Substitutions in a minibinder against a bacterial acetyltransferase

A phenylalanine stands in a loop of the ribosomal-protein-alanine acetyltransferase from Shimia thalassica, offering its aromatic ring to a binding partner. Small and nonpolar residues lie around it, while the helical part of the same site carries several arginines and a glutamate. This enzyme is the target, and the binder is a helical miniprotein of 72 residues. All structures and binding outcomes described here are computed, not measured.

Target sequence: MIPAGVLQFAPSTEASAIELAELRALAMKPGLTRLGRYDDTRVRSRFLETFSPEHTTQVLDNGLLAAFFVLREQDDHLLLDHLYVHPDWQGQNIGRRVINHVIDQSSTKGLPVRLMALKESPANQFYQSCGFHKTGETAFDILYERPLP

Starting binder sequence: MSYADELIALSGRLTPSEKHEMATFVGAVLSGYPPTERASRMFDEEAKERVKALSEADRERLLAFLAQFVDH

Predicted structure:
């Protein structure tokens, strides 16, 4: 029996596509609604168009989907492409626990981790608190890297 | 007429994911960063050079328009 609060990291499959799209839509809905940009169809289709089960990891708490993330191995780094936490798990440090898992992968593969966060997003402070350093900036995004431990 | 107008018009024929990729592409190129691998499948070297050649007024206008396509 898995103890309460222990997260299980499981590979995704094509069968999970709709459930993951729903989680992402739930996670994004409050922010997009506040900006007047939420659309039920668009938020789901944007995810489904590029869903890659082989690079997607589901994060389960006692069999329930608490989060998922997409991690792609590139030639000289790991790219963290998506990280979404189900609203029902807010305040339980799921995001940091996922980042700790990604850091373990970084150490095992010998590759640093890179990601982008939208400018002015609260995600920027979160990633900085996880050891990510700003490496650059585009018109819309801040670029981050967490070097090898 | 301008390449900014062409990209704005093209966006009306793109999927949500492709719209976001266009915004990322333009933002990266105008900031001096290489386009992503995904952007390179949609936008070739000619497109990159045409974005670099945009006037300051067209850059500002295009970026303001594309801001609606970025998530988060």
């Amino acid at each position: 029996m898995i103890p309460a609060g222990v997260l299980q990291f499981a590979p995704s499959t094509e069968a999970s596509a709709i459930e993951l799209a729903e989680l992402r839509a739930l996670a994004m809905k409050p922010g997009l609604t506040r900006l007047g940009r939420y659309d039920d169809t668009r938020v789901r289709s944007r995810f489904l168009e590029t869903f890659s089960p082989e690079h997607t990891t589901q994060v389960l708490d006692n069999g329930l989907l608490a989060a998922f993330f997409v991690l792609r191995e590139q030639d000289d780094h790991l790219l963290l492409d998506h990280l979404y936490v189900h609203p029902d798990w807010q305040g339980q440090n799921i995001g940091r626990r996922v980042i700790n898992h990604v850091i373990d992968q970084s150490s095992t593969k010998g590759l640093p981790v890179r990601l982008m966060a939208l400018k002015e997003s609260p995600a920027n402070q979160f990633y900085q608190s996880c050891g990510f350093h700003k490496t650059g900036e585009t018109a819309f995004d801040i670029l981050y890297e967490r070097p090898l431990p | 007429m301008s390449y900014a107008d062409e990209l704005i018009a093209l966006s009306g024929r793109l999927t949500p994911s492709e719209k976001h990729e266009m915004a990322t592409f333009v933002g990266a190129v105008l900031s001096g960063y290489p386009p992503t691998e995904r952007a390179s499948r949609m936008f070739d070297e000619e497109a990159k050079e045409r974005v670099k050649a945009l006037s300051e007024a067209d850059r500002e206008r295009l970026l303001a328009f594309l801001a609606q396509f970025v998530d988060h």

In the starting model, binder Ala23, Leu63, Leu66 and Val70 gather around that ring, target Phe140. Binder residues 15 to 20 face target Arg42, Arg46 and Glu49, and binder Asp71 forms salt bridges with target Arg24 and Arg46. Each trial makes a substitution in the template, the best design so far, and is judged against it.

In the first trial, Thr24 to Ser in the binder's second helix leaves the ranking about the same. The threonine only grazes target Met116, and serine, a methyl group smaller, keeps no lasting contact. Elsewhere, binder Tyr33 gains contact with target Glu137. The methyl group appears to contribute little, and the template is unchanged.

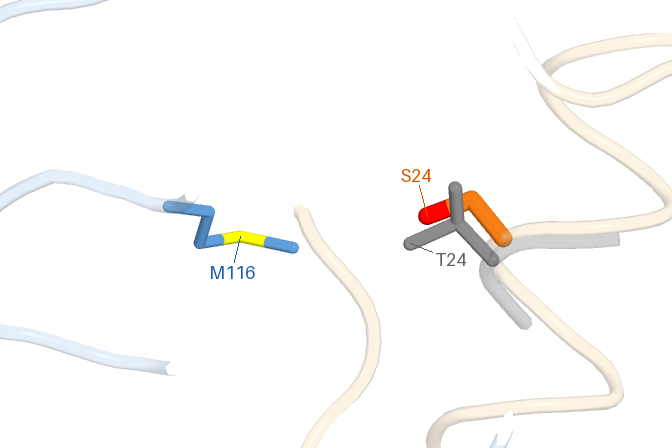
Thr24 to Ser near target Met116, with the old side chain in gray, the new one in orange and target residues in blue. These views use one predicted model apiece and draw its polar contacts as dashes; the text goes by what most predictions agree on, which may be fewer bonds.

Leu63 to Tyr, in the fifth helix, ranks worse. The leucine rests against target Ala139 and Phe140, a nonpolar surface well suited to an aliphatic side chain. With tyrosine, the calculation no longer places the binder reliably. A rigid ring tipped with a hydroxyl may be a poor match for the space that leucine fills.

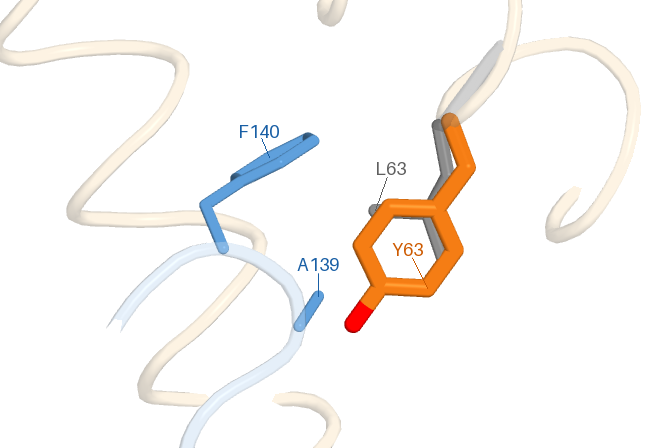
Leu63 to Tyr beside target Ala139 and Phe140, with the variant laid onto the template's pose.

For Leu63 to Lys, the predicted effect is negative, and the binding arrangement becomes uncertain. Lysine has a hydrocarbon stem, but it is unbranched and ends in a charge. Neither target Ala139 nor Phe140 offers an opposite charge, so the substitution probably gives up close nonpolar contact for little return.

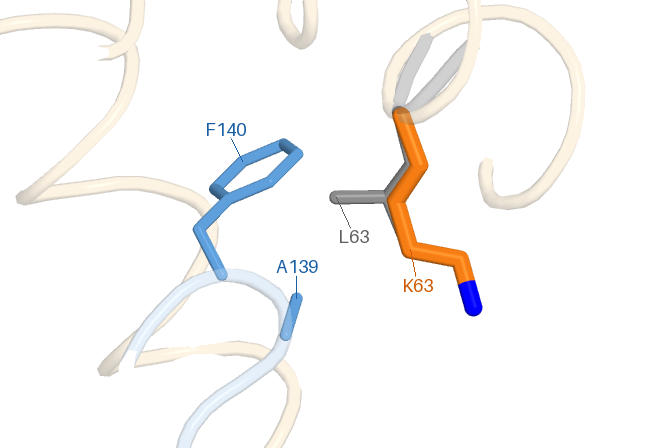
Leu63 to Lys beside target Ala139 and Phe140, with the variant superimposed on the template's pose.

Arg38 to Tyr, in the third helix, is disfavored by the calculation. The arginine lies against target Thr50, and the variant has no dependable position on the target. A flexible, charged side chain may suit this spot better than an aromatic one, though the contact with the threonine does not itself explain the result.

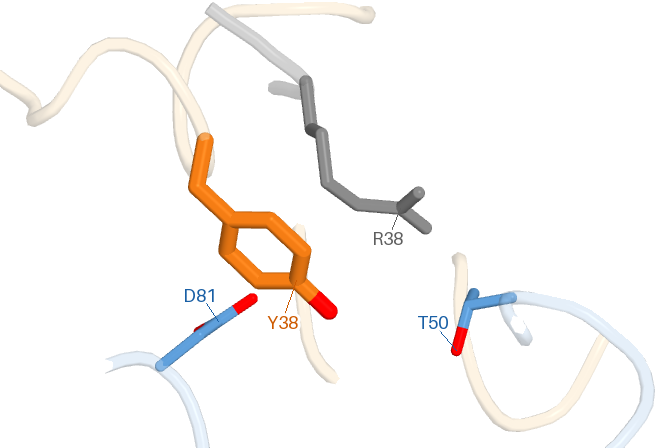
Arg38 to Tyr, shown with target Thr50 and Asp81.

Leu63 to Ile is expected to reduce affinity. Isoleucine matches leucine in size and nonpolar character, yet the model cannot settle how this variant binds. Its branch lies closer to the backbone, which changes its outline and makes it less comfortable in a helix. The inference is that hydrophobicity alone is not enough beside target Ala139 and Phe140.

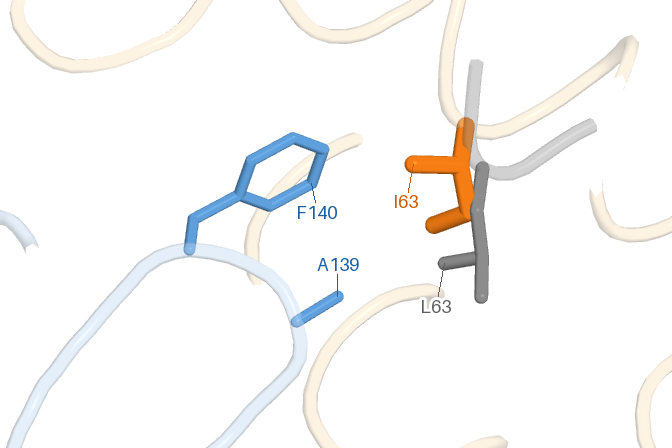
Leu63 to Ile beside target Ala139 and Phe140.

Ala28 to Pro ranks worse. The alanine, in the second helix, only brushes target Thr138, so little direct contact is at stake, but the whole binding mode becomes doubtful. Proline lacks the backbone hydrogen needed for helical hydrogen bonding, and it may distort a helix that runs along the target loop.

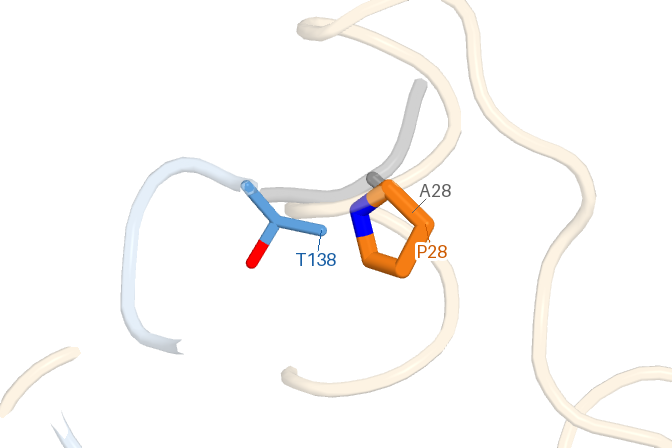
Ala28 to Pro near target Thr138.

With Ser31 to His, the modelled interface deteriorates. The serine, also in the second helix, touches target Thr138 and hydrogen bonds to the backbone of Ala139. No trustworthy complex emerges with histidine. Its ring can form hydrogen bonds too, but probably cannot reproduce one made at such short range by a small hydroxyl group.

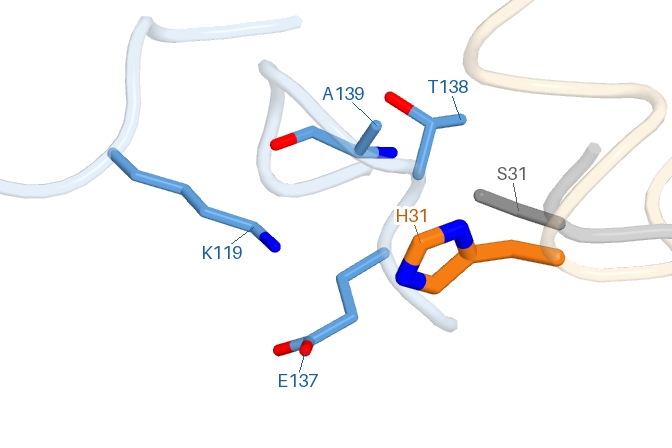
Ser31 to His among target Lys119, Glu137, Thr138 and Ala139.

The predicted effect of Leu63 to Ala is negative, and the binder's placement is again unresolved. Alanine suits a helix and causes no crowding, but it is probably too short to cover target Ala139 and Phe140. Since aromatic, charged, isomeric and smaller replacements all fare worse, the position seems to need leucine's particular size and shape. The starting design remains the template.

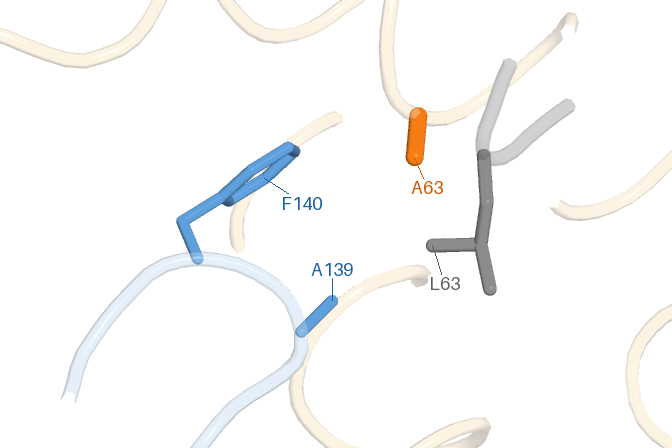
Leu63 to Ala beside target Ala139 and Phe140.

Tyr33 to Gln, in the loop after the second helix, is strongly favored by the calculation. The tyrosine lies across target Gly136, Thr138 and Leu143, and glutamine retains only the threonine and leucine contacts. Other parts of the interface shift. Binder Gly27 forms a backbone-to-backbone hydrogen bond with target Ala139, binder Pro16 reaches target Ser45, and binder Asp71 adds a backbone hydrogen bond to target Arg24. Binder Ala23 and Leu66 lose touch with target Phe140, and binder Thr15 no longer rests against target Glu49, though their hydrogen bond remains.

A plausible reading is that the slimmer, more flexible glutamine lets the second helix settle against the target loop, and that the new backbone bonds outweigh the lost side-chain contact. The variant becomes the template.

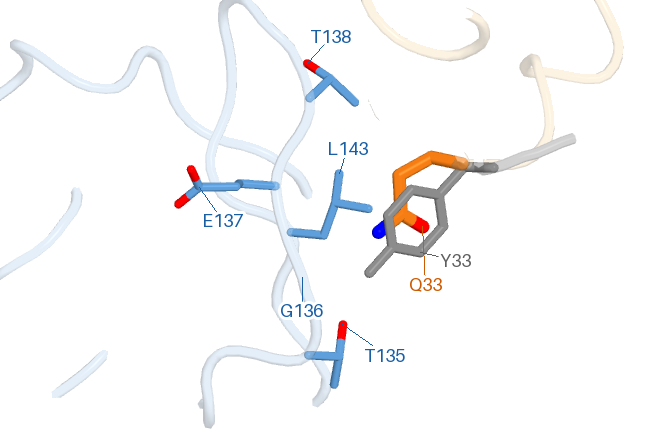
Tyr33 to Gln beside target Gly136, Thr138, Leu143 and their neighbors.

Gly27 to Ser is expected to reduce affinity greatly. The serine touches target Ala139 and Phe140, but the backbone hydrogen bond that glycine makes with Ala139 disappears. Glycine has no side chain and so allows two backbones to approach closely. Even a small addition seems to hold them apart, and Gly27 is retained.

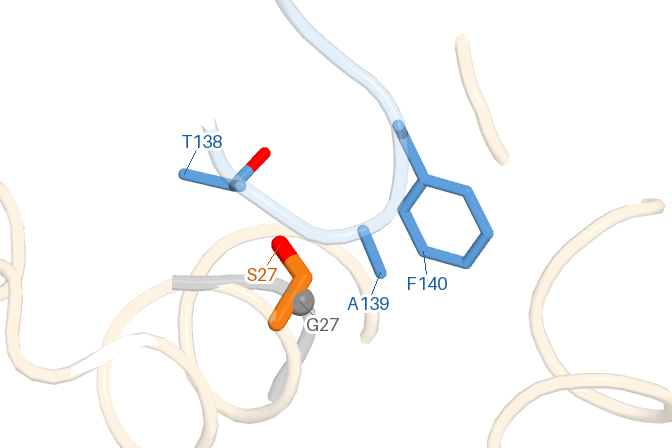
Gly27 to Ser against target Thr138, Ala139 and Phe140.

Pro16 to Lys ranks far worse. The proline sits at the beginning of the second helix, against target Ser45 and Arg46, and the lysine variant cannot be positioned with any assurance. Proline often suits the first turn of a helix and presents a compact, uncharged ring. Lysine probably sacrifices that fit while bringing a positive charge toward the target's arginines.

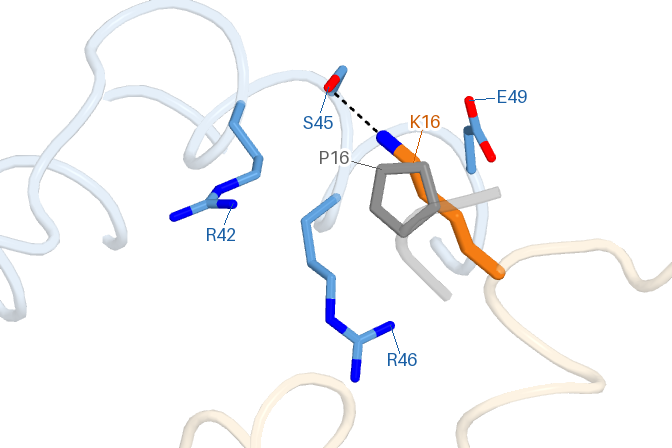
Pro16 to Lys facing target Arg42, Ser45, Arg46 and Glu49.

With Thr15 to Lys, in the loop one residue earlier, the modelled interface improves. The threonine hydrogen bonds to target Glu49. Lysine instead lies against that glutamate, and binder Ser17 gains a hydrogen bond to it alongside its existing backbone bond. No salt bridge is modelled, although a positive charge near an acidic residue may still help, as may the new bond from serine. Lys15 joins Gln33 in the template.

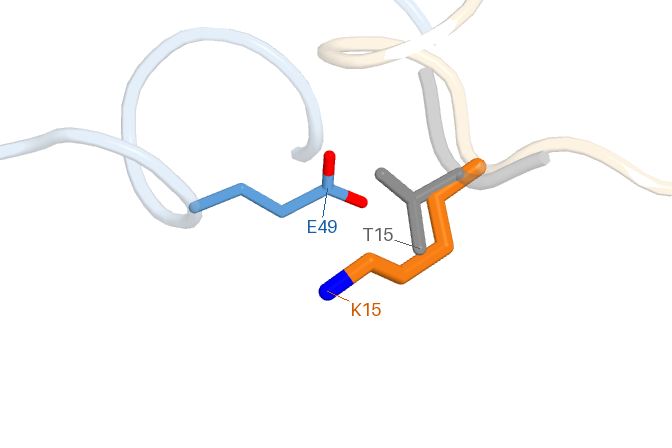
Thr15 to Lys beside target Glu49.

For Val51 to Ile, in the fourth helix, the predicted effect is essentially neutral. Neither side chain has a persistent contact with the target. Binder Phe69 comes to rest against target Arg42 in this variant, but without a clear benefit, and the substitution is not carried forward.

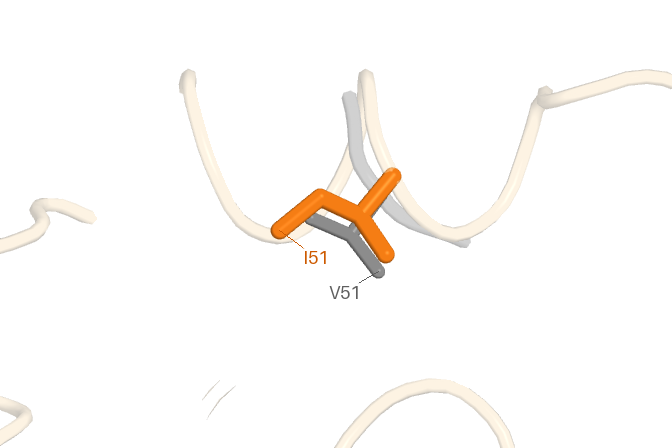
Val51 to Ile, with no target residue close enough to be drawn.

Lys52 to Arg also ranks level with the template. This neighboring position is likewise away from the target, and the substitution preserves the positive charge, so the interface has little reason to respond. Lys52 stays.

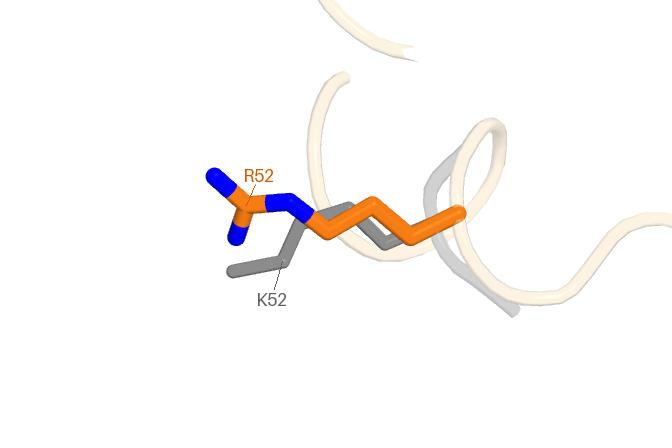
Lys52 to Arg, too far from the target for any of its residues to appear.

Phe69 to Val, in the fifth helix, is strongly disfavored by the calculation. The phenylalanine makes only a glancing contact with target Arg42, yet with valine the model finds no convincing way to seat the binder. So light a contact hardly explains the size of the loss. The ring may also support the binder's own structure near the end of the chain.

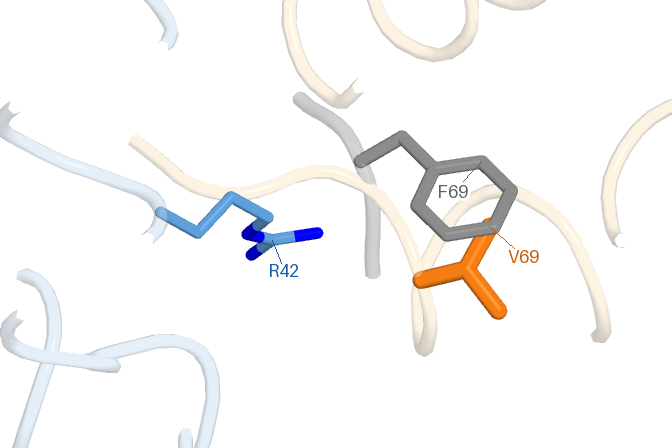
Phe69 to Val near target Arg42, with the variant laid onto the template's pose.

The predicted effect of Ser31 to Asp is strongly negative, and the geometry of the complex is left in doubt. In the template, the serine still meets target Thr138 and the backbone of Ala139. Aspartate would press a charged group against that loop, near target Glu137. Together with the histidine result, this suggests a need for a small, neutral hydrogen-bonding side chain.

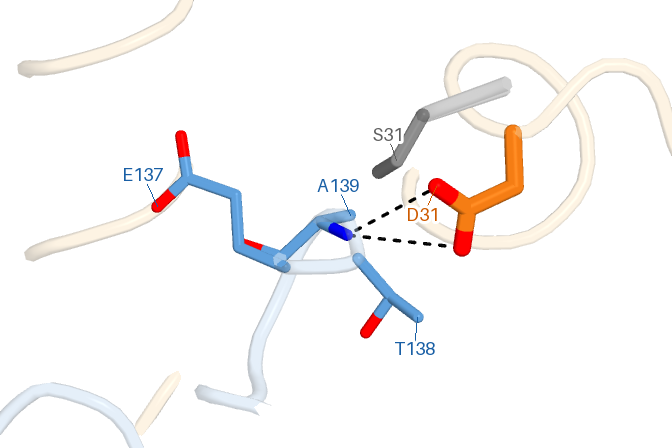
Ser31 to Asp beside target Glu137, Thr138 and Ala139.

Lys19 to Gln, in the second helix, is expected to enhance affinity. The lysine makes no stable contact with the target, whereas glutamine hydrogen bonds to target Arg42. That arginine also gains a backbone hydrogen bond with binder Pro16 and firmer contact with binder Phe69, while losing its bond to the backbone of binder Gln68. A neutral amide can accept a hydrogen bond from arginine where lysine would repel it, which probably accounts for the gain. Gln19 enters the template.

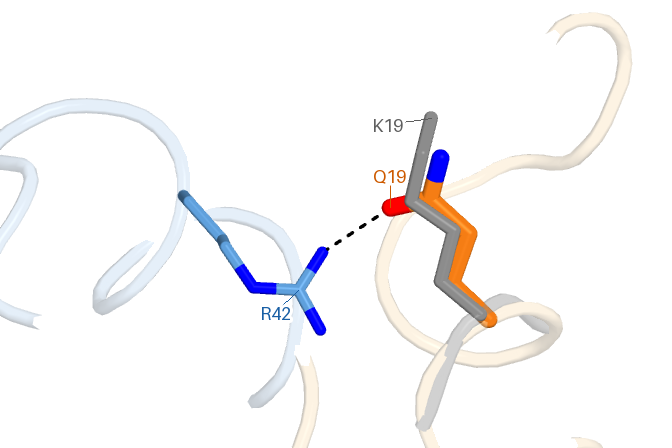
Lys19 to Gln beside target Arg42.

With Pro16 to Arg, the modelled interface deteriorates sharply. The proline now touches target Arg42, Ser45, Arg46 and Glu49, with a backbone hydrogen bond to Arg42. Its replacement touches only the arginines, loses that bond and places its positive charge close to Arg42. Binder Gln19 loses its hydrogen bond to Arg42, Phe69 its side-chain contact there, and Val70 its backbone bond to target Arg37. As with lysine, charge repulsion and the loss of proline's shape are both likely causes, and these variants cannot separate them.

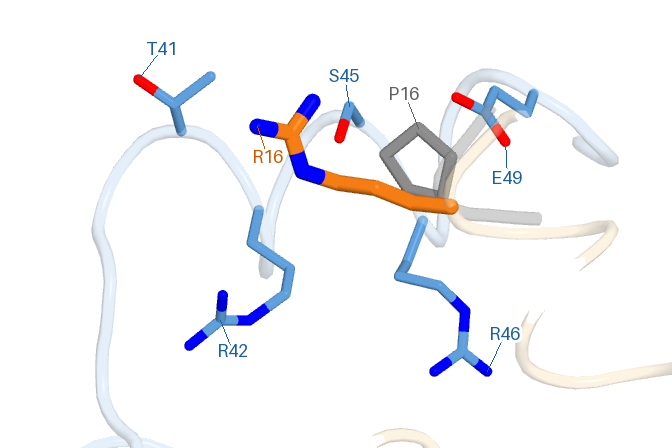
Pro16 to Arg among target Thr41, Arg42, Ser45, Arg46 and Glu49.

Phe69 to Val, now made in the template containing Gln19, ranks far worse. Valine keeps the backbone hydrogen bond to target Arg42 but loses the ring's contact with it. Binder Pro16 also loses its bond to Arg42, and binder Asp71 moves off target Leu32, while binder Leu66 regains contact with target Phe140. Aromatic rings pair well with arginine, but valine is also costly when that contact is faint, so a wider structural role for Phe69 remains plausible. The template is unchanged.

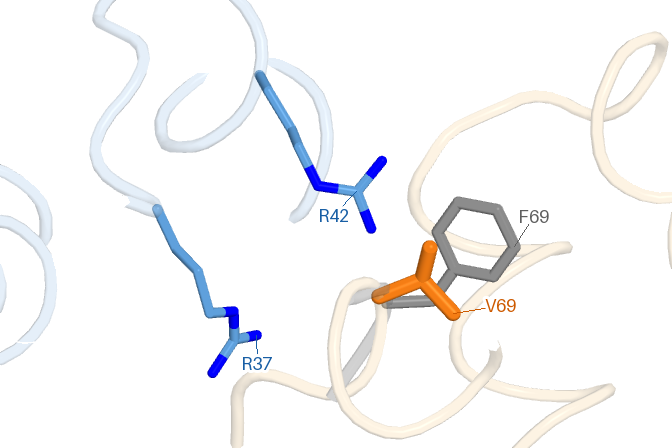
Phe69 to Val, shown with target Arg37 and Arg42.

The best design overall carries Thr15 to Lys, Lys19 to Gln and Tyr33 to Gln. It ranks far better than the starting design, and its interface is predicted with confidence.

Final binder sequence: MSYADELIALSGRLKPSEQHEMATFVGAVLSGQPPTERASRMFDEEAKERVKALSEADRERLLAFLAQFVDH

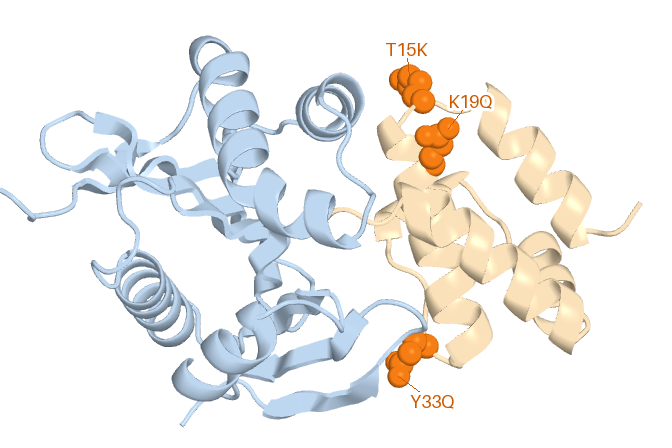
The final complex, with the target in pale blue, the binder in pale orange and the side chains that differ from the start as orange spheres.

Along the target loop from Thr138 to Phe140, the predictions favor a close fit. The binder needs glycine at 27 to let the backbones hydrogen bond, a small neutral serine at 31, glutamine in preference to tyrosine at 33, and leucine at 63 against Ala139 and Phe140. On the target's helical side, they favor binder lysine at 15 and serine at 17 beside Glu49, with proline at 16, glutamine at 19 and phenylalanine at 69 around Arg42.

Other binder residues contribute in the model but are untested by substitution. His20 and Asp71 engage target Arg46, Asp71 also pairs with Arg24, Val70 covers Leu118 and Phe140, and His72 hydrogen bonds to Asp141. Binder Arg38 is preferred to tyrosine, even though it ends up near the like charge of target Arg72.

The predictions are indifferent to the conservative changes tried at binder positions 24, 51 and 52. They argue against added bulk at 27 or 31, proline at 28, a reshaped side chain at 63, loss of the ring at 69, and positive charge at 16 or 19, where the binder faces the target's arginines.